Student: The target is the Halobacterial output domain-containing protein from Halalkalicoccus, with this sequence: MATDSHSNPIHAPLSEEPVALRYSMDADETACEAVCRAVATVEDCSVLELAPIGEVIDTDSLDALFSPSHRDERYHLTLRYAGYEVVLHGDEITVLPVS

The starting design is a 94-residue minibinder: SPPVSEENRRRIRRIAAVLERPGVSREEVIEALREAIEILDEASEEEIRVLLRDLKPGLRAVIERVEREGDPEIAALLRPVLKFYFKYPAAPPQ

Computed backbone of the complex, before any changes:
């Protein structure tokens, strides 16, 4: 049986770093919501247990850059959040452990 | 600067209690979230931090409900409340 938390296998990208999670943003999700959900999934906790993402980035700005109309791969953003490296590109979020 | 409104604290605690109640109806959740948004939109930053602390257990219950049931209207109402949470660290618990 697949695990309780995830049935999605995680494979390292060509970058040679292990990927903890690849997360696809829903059309009605904000980018901040998606990042927090992705990291919470890796941590196996509620988004409410994470440090506020507003401590590392202006939430209105992130949401504007990755609004549904702007998820056409024009932006590639990397941020450090909650002990992870989080990469946003198009409608995908990649969570990488930082060790 | 004005102190945290005791009326708004009472309203938020009632909202949190409604959201936490097992078997709470969809309509009650929607009404509670709409009232929470109204209160938070008018509150000062200092008040928001206290109110979010009081609201947190109710938000957790709604997040779990949306994950279980996938209700798109509740999810849409939850989003603006979570934006306050993402932006402002909650006040420490008592």
């Amino acid at each position: 049986m697949a695990t309780d938390s995830h049935s999605n296998p995680i494979h390292a990208p060509l970058s040679e770093e292990p990927v903890a999670l690849r997360y696809s943003m829903d059309a009605d999700e904000t980018a901040c919501e998606a990042v927090c959900r992705a990291v919470a999934t890796v941590e196996d906790c509620s988004v409410l247990e994470l440090a506020p993402i507003g401590e590392v980035i202006d939430t209105d700005s992130l949401d504007a850059l990755f609004s549904p109309s702007h998820r056409d791969e024009r932006y590639h953003l990397t941020l450090r959040y909650a002990g992870y490296e989080v990469v946003l590109h198009g409608d995908e979020i990649t969570v990488l452990p930082v060790s | 600067s004005p102190p945290v409104s005791e009326e708004n604290r009472r309203r938020i605690r009632r909202i949190a209690a409604v959201l936490e109640r097992p078997g709470v109806s969809r309509e009650e959740v929607i009404e509670a979230l709409r009232e929470a948004i109204e209160i938070l939109d008018e509150a000062s930053e200092e008040e928001i931090r206290v109110l979010l602390r009081d609201l947190k257990p109710g938000l957790r219950a709604v997040i779990e409900r949306v994950e279980r049931e996938g209700d798109p209207e509740i999810a849409a109402l939850l989003r603006p409340v979570l934006k306050f949470y993402f932006k402002y660290p909650a006040a420490p618990p008592q």

How does it sit on the target?

Tutor: The structures here are computed, and every outcome is a prediction drawn from a modelled interface, with nothing measured. From the binder's third helix, Lys56 and Ile63 rest against target Leu48. Lys56 also hydrogen-bonds to that leucine's backbone, and Arg60 forms a salt bridge with target Glu49.

From the fourth helix, Arg79 hydrogen-bonds to the backbone of target Asp28 and pairs with target Glu33, while Tyr85 leans on target Leu48. Binder Phe86 lies against target Glu33 and Cys36, and its backbone hydrogen-bonds to that of target Gly54.

Student: Taking that as the parent, what does F86T do?

Tutor: It replaces the ring lying on target Glu33 and Cys36 with a small polar side chain, and predicted binding is weaker. Thr86 keeps the Cys36 contact and makes backbone hydrogen bonds with target Ile53 and Gly54, but loses the packing on Glu33. Those bonds apparently cannot make up for the ring's surface.

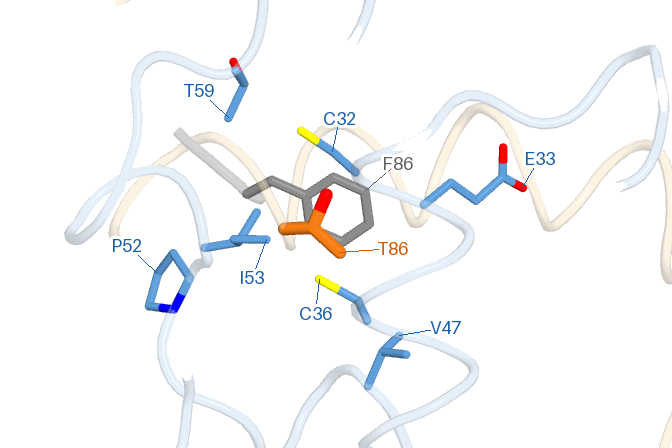
F86T, with the old side chain gray, the new one orange, and target residues including Glu33, Cys36 and Ile53 blue. Each close-up shows one of several predicted models, with close polar atoms joined by dashes; some don't hold up in repeat predictions, and the text doesn't count them.

Student: What about I63V, in the third helix?

Tutor: Binder Ile63 rests on target Leu48, and shortening it by a carbon leaves predicted affinity about the same. Valine only grazes target Ser46 and Leu48, so close packing here seems to contribute little. The parent keeps isoleucine.

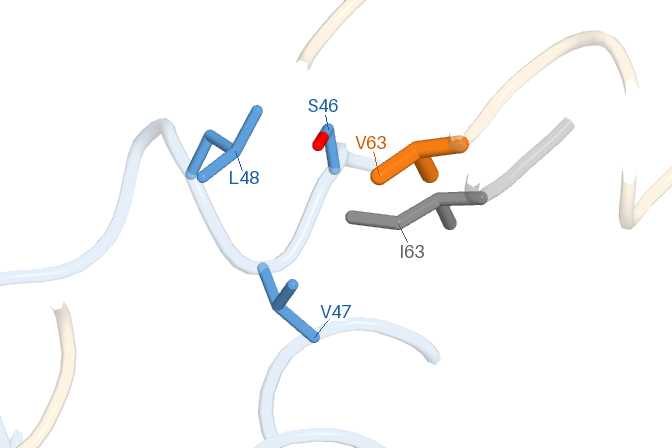
I63V beside target Ser46, Val47 and Leu48.

Student: R60A removes the arginine that pairs with target Glu49. How does it fare?

Tutor: It comes out level with the parent in the prediction. Ala60 has no salt bridge and just brushes target Leu48. Perhaps the ion pair gains little over leaving both charges in water, or alanine's preference for helices offsets the loss.

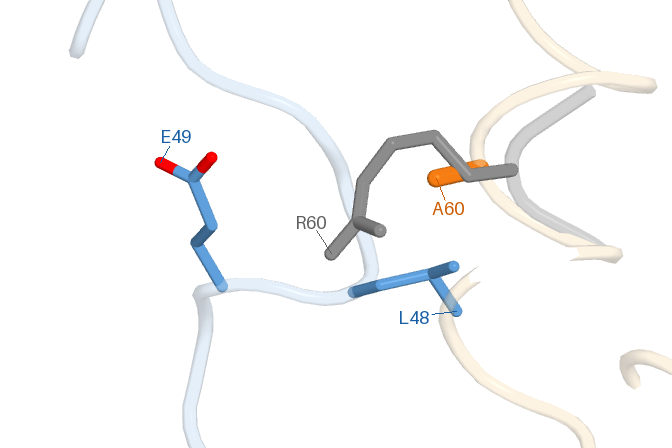
R60A with target Leu48 and Glu49.

Student: And K87E, reversing a charge in the fourth helix?

Tutor: Binder Lys87 makes only glancing contact with target Gly54 and Thr59. The substitution is predicted to diminish binding. The variant has no reliable placement, so its contacts cannot be read, but repulsion from nearby target Asp60 is a plausible cause.

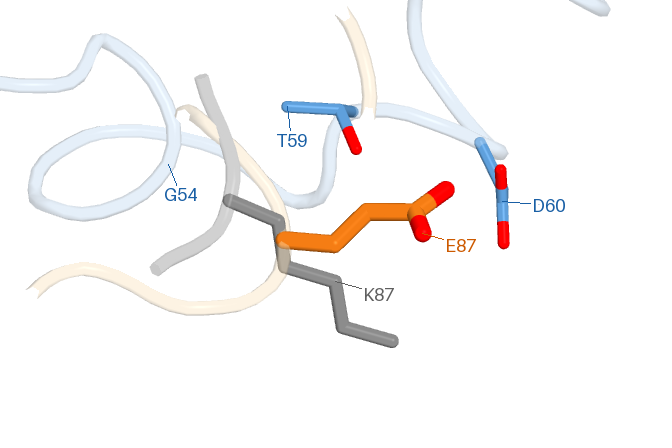
K87E laid onto the parent's pose, near target Gly54, Thr59 and Asp60.

Student: What happens with K83H?

Tutor: Binder Lys83, on the same helix, has no lasting contact with the target. With histidine there, predicted binding is essentially unchanged. The ring skims target Thr30 and Asp63, probably too lightly to matter.

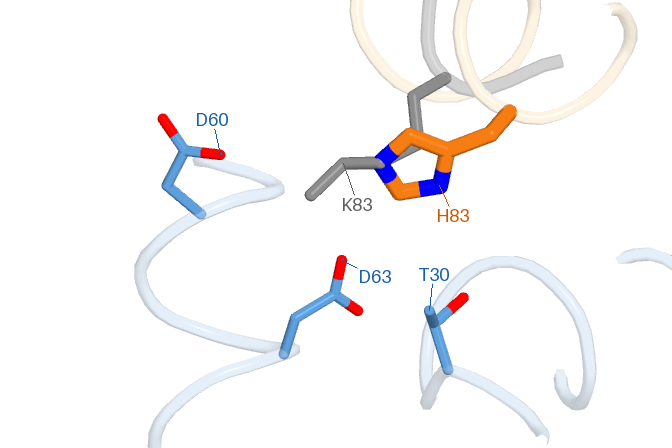
K83H near target Thr30, Asp60 and Asp63.

Student: How about F86K, putting lysine where the ring meets target Glu33 and Cys36?

Tutor: Predicted affinity decreases sharply, and the variant finds no dependable pose. One might expect lysine to pair with Glu33, but a glutamate also has a nonpolar stem. Together with Cys36, it likely offers a surface that suits a ring and makes burying a charge costly.

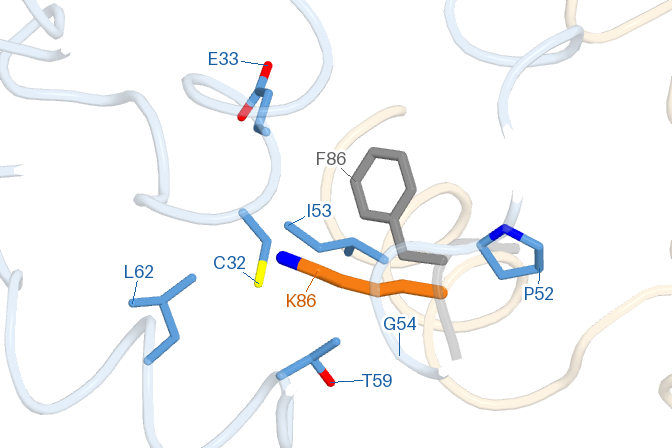
F86K laid onto the parent's pose, among target Cys32, Glu33, Ile53 and Gly54.

Student: F86V puts a small hydrophobic side chain on that same patch. What follows?

Tutor: It comes out behind in the prediction. Like threonine, valine touches target Cys36 and bonds through its backbone to target Ile53 and Gly54, while giving up Glu33. Their similar shapes and outcomes suggest that this site needs bulk as well as nonpolar character.

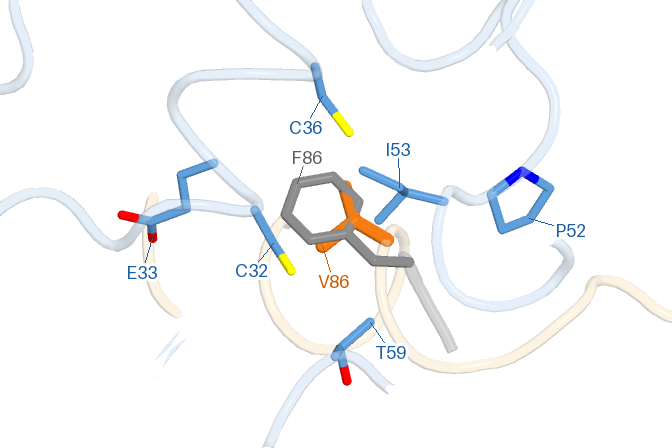
F86V with target Glu33, Cys36 and Ile53.

Student: What does K83L do in place of the unengaged lysine?

Tutor: Predicted affinity holds steady. Binder Leu83 settles against target Glu33, so an added contact need not bring an advantage. The starting design is still the parent.

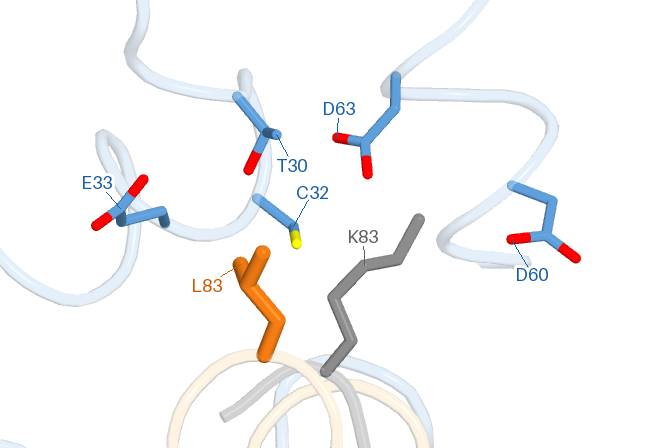
K83L near target Thr30, Glu33 and Asp60.

Student: What about L59A?

Tutor: Binder Leu59, in the third helix, only brushes target Leu48. Alanine is predicted to boost binding greatly, and this variant becomes the parent. Ala59 also makes little contact with Leu48, but binder Phe86 gains a backbone hydrogen bond with target Ile53. Removing bulk may let the helices seat better. The contacts do not fully explain so large a gain, since F86T and F86V have that bond too.

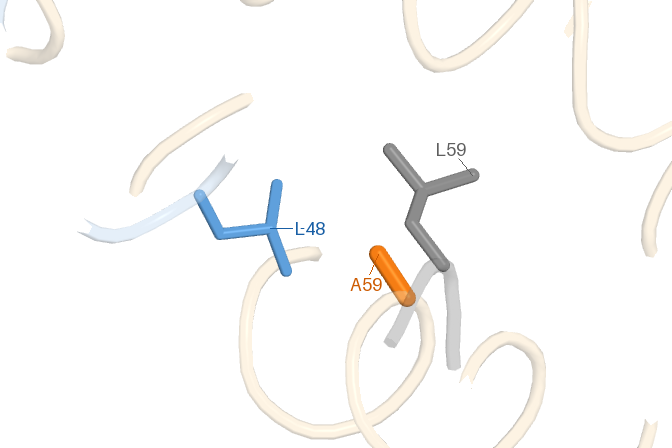
L59A beside target Leu48.

Student: With Ala59 carried forward, what does K87V do?

Tutor: In this parent, binder Lys87 forms a salt bridge with target Asp60. Valine is predicted to destabilize the complex. It lies against target Thr59, and binder Lys83 picks up a salt bridge with target Asp63. A branched, nonpolar residue may be a poor match for both this polar spot and the helix.

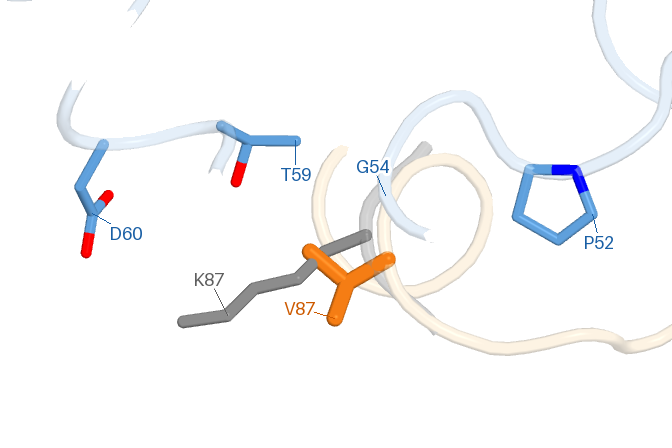
K87V with target Gly54, Thr59 and Asp60.

Student: And P89G, in the loop after the fourth helix?

Tutor: Binder Pro89 sits against target Pro52. With glycine, predicted binding is stronger, making L59A+P89G the parent. Gly89 hardly reaches Pro52, but binder Ala59 now nestles against target Leu48 and binder Lys83 pairs with target Asp60, while binder Leu82 leaves target Val47. A more flexible loop may allow the rest of the interface to adjust.

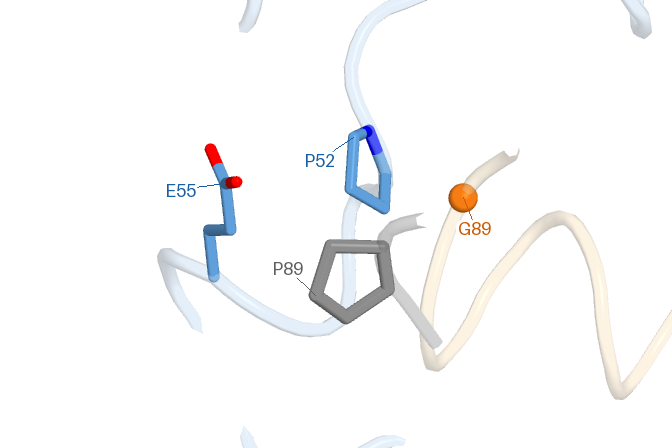
P89G near target Pro52 and Glu55.

Student: How does I63P fare, replacing the isoleucine on target Leu48?

Tutor: Predicted affinity decreases. Pro63 has no persistent target contact. Binder Arg60 and Leu82 move onto target Leu48 as Ala59 leaves it, and packing is lost between binder Arg79 and target Glu33 and between binder Phe86 and target Cys32. Proline lacks the backbone NH that a helix uses, so distortion is the likely cause.

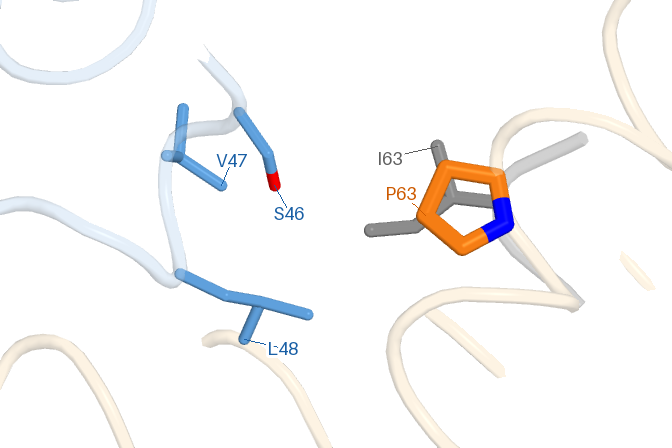
I63P beside target Ser46, Val47 and Leu48.

Student: What about K56Y?

Tutor: In the current parent, binder Lys56 lies along target Leu48 and forms a salt bridge with target Glu49. The variant comes out far behind in the prediction. Tyrosine still contacts Leu48 but cannot supply the charge. Binder Arg60 also loses its bridge to Glu49, and Ala59 its packing on Leu48, suggesting that the ring unsettles this whole stretch.

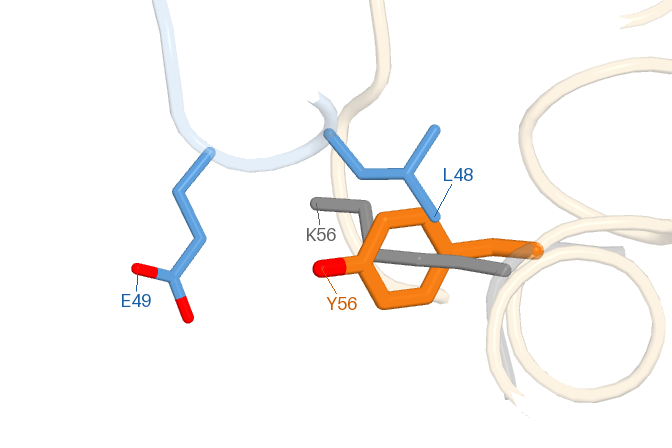
K56Y with target Leu48 and Glu49.

Student: R79K swaps one positive residue for another. What is the result?

Tutor: Binder Arg79 bonds to the backbone of target Asp28, and both pairs with and lies against target Glu33. Lysine makes no real difference to predicted binding. It retains the hydrogen bond and salt bridge while losing the packing, which therefore seems dispensable. Arginine stays.

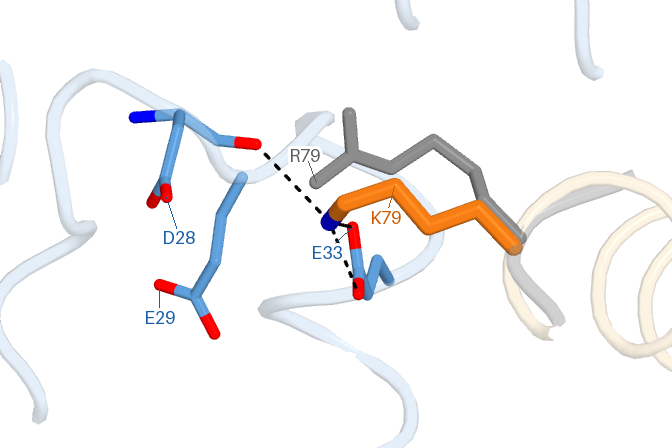
R79K near target Asp28, Glu29 and Glu33.

Student: And K87Q?

Tutor: Binder Lys87 now only skirts target Pro52, Gly54, Glu55 and Thr59. The variant roughly ties with the parent in the prediction and is not kept. Glutamine rests on target Thr59 and hydrogen-bonds to its side chain and backbone, while binder Arg79 loses its packing on target Glu33. Although the parents differ, the variants at 87 suggest that a long polar side chain fits if it is not negative.

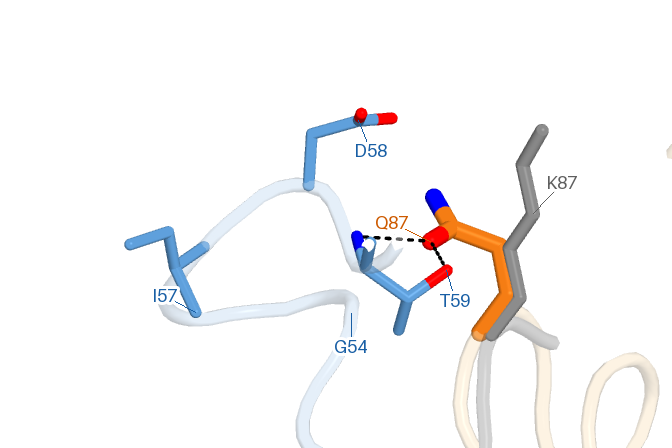
K87Q with target Gly54, Asp58 and Thr59.

Student: What does K56L do to the lysine's hold on target Leu48 and Glu49?

Tutor: It is predicted to diminish binding. Leucine keeps the Leu48 contact, but neither it nor binder Arg60 bridges to Glu49. Binder Ala59 leaves target Leu48 and Phe86 leaves target Cys32, though Leu82 regains target Val47. As with tyrosine, the missing charge probably matters, and leucine's smaller size may explain the milder loss.

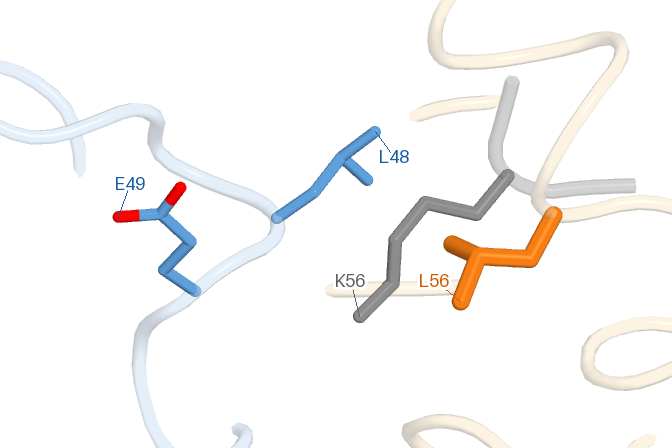
K56L with target Leu48 and Glu49.

Student: How about I63D, putting a charge where isoleucine meets target Leu48?

Tutor: Predicted affinity stays about where it is, and the parent is retained. Binder Asp63 forms a salt bridge with target Arg37, and binder Leu82 takes up contact with Leu48, while Arg79 loses its packing on target Glu33. The gains may balance the losses. Since valine and aspartate are both tolerated, proline's problem looks more like one of backbone shape.

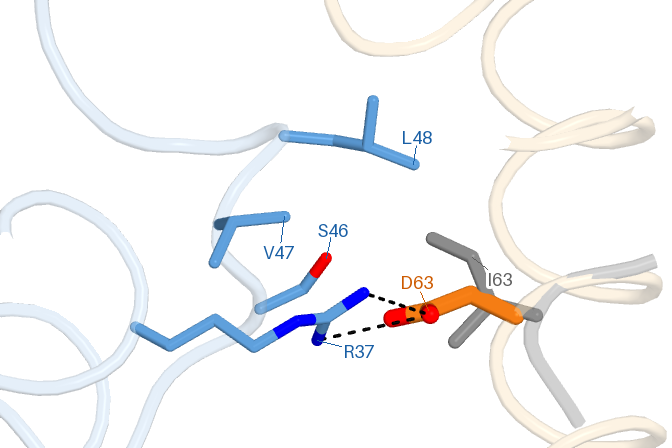
I63D near target Arg37, Ser46 and Leu48.

Student: What happens with Y85M?

Tutor: Binder Tyr85 leans on target Leu48, and methionine is predicted to destabilize the complex severely. It still touches Leu48, but binder Ala59 loses that residue, Lys83 loses its bridge to target Asp60, and Phe86 loses target Cys32. The rigid ring may brace the interface in a way a flexible chain cannot.

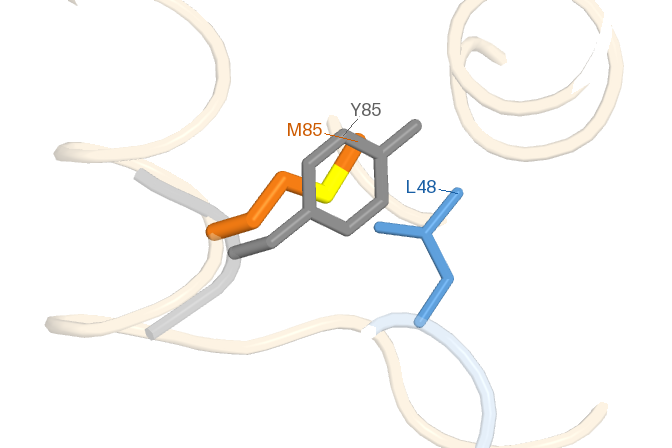
Y85M beside target Leu48.

Student: Which design is best overall?

Tutor: It is L59A+P89G, with far stronger predicted binding than the start and a confidently modelled interface. Its sequence is: SPPVSEENRRRIRRIAAVLERPGVSREEVIEALREAIEILDEASEEEIRVLLRDLKPGARAVIERVEREGDPEIAALLRPVLKFYFKYGAAPPQ

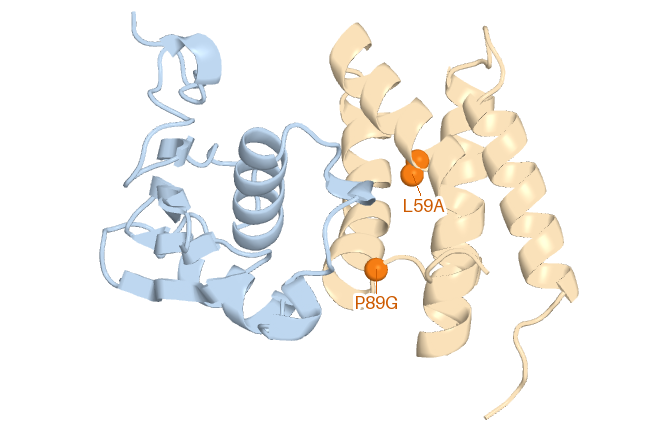
The whole final complex, with the target pale blue, the binder pale orange, and the L59A and P89G positions as orange spheres.

Student: So what does this target want from a binder?

Tutor: The predictions favor nonpolar packing bordered by positive charges. Binder position 86 does best with a large aromatic ring on target Cys32, Glu33, Cys36 and Val47, its backbone bonded to target Ile53 and Gly54. Around target Leu48, they favor tyrosine at binder position 85, a small alanine at 59, and lysine at 56, which also reaches target Glu49. Glycine is preferred to proline at 89 in the binder's loop.

Elsewhere the binder has latitude. Arginine or lysine serves at 79, facing target Asp28 and Glu33, lysine or glutamine serves at 87, and 60, 63 and 83 tolerate some change. The predictions argue against shrinking or charging Phe86, replacing the ring of Tyr85, making 56 hydrophobic, placing glutamate or valine at 87, or putting proline into the helix at 63.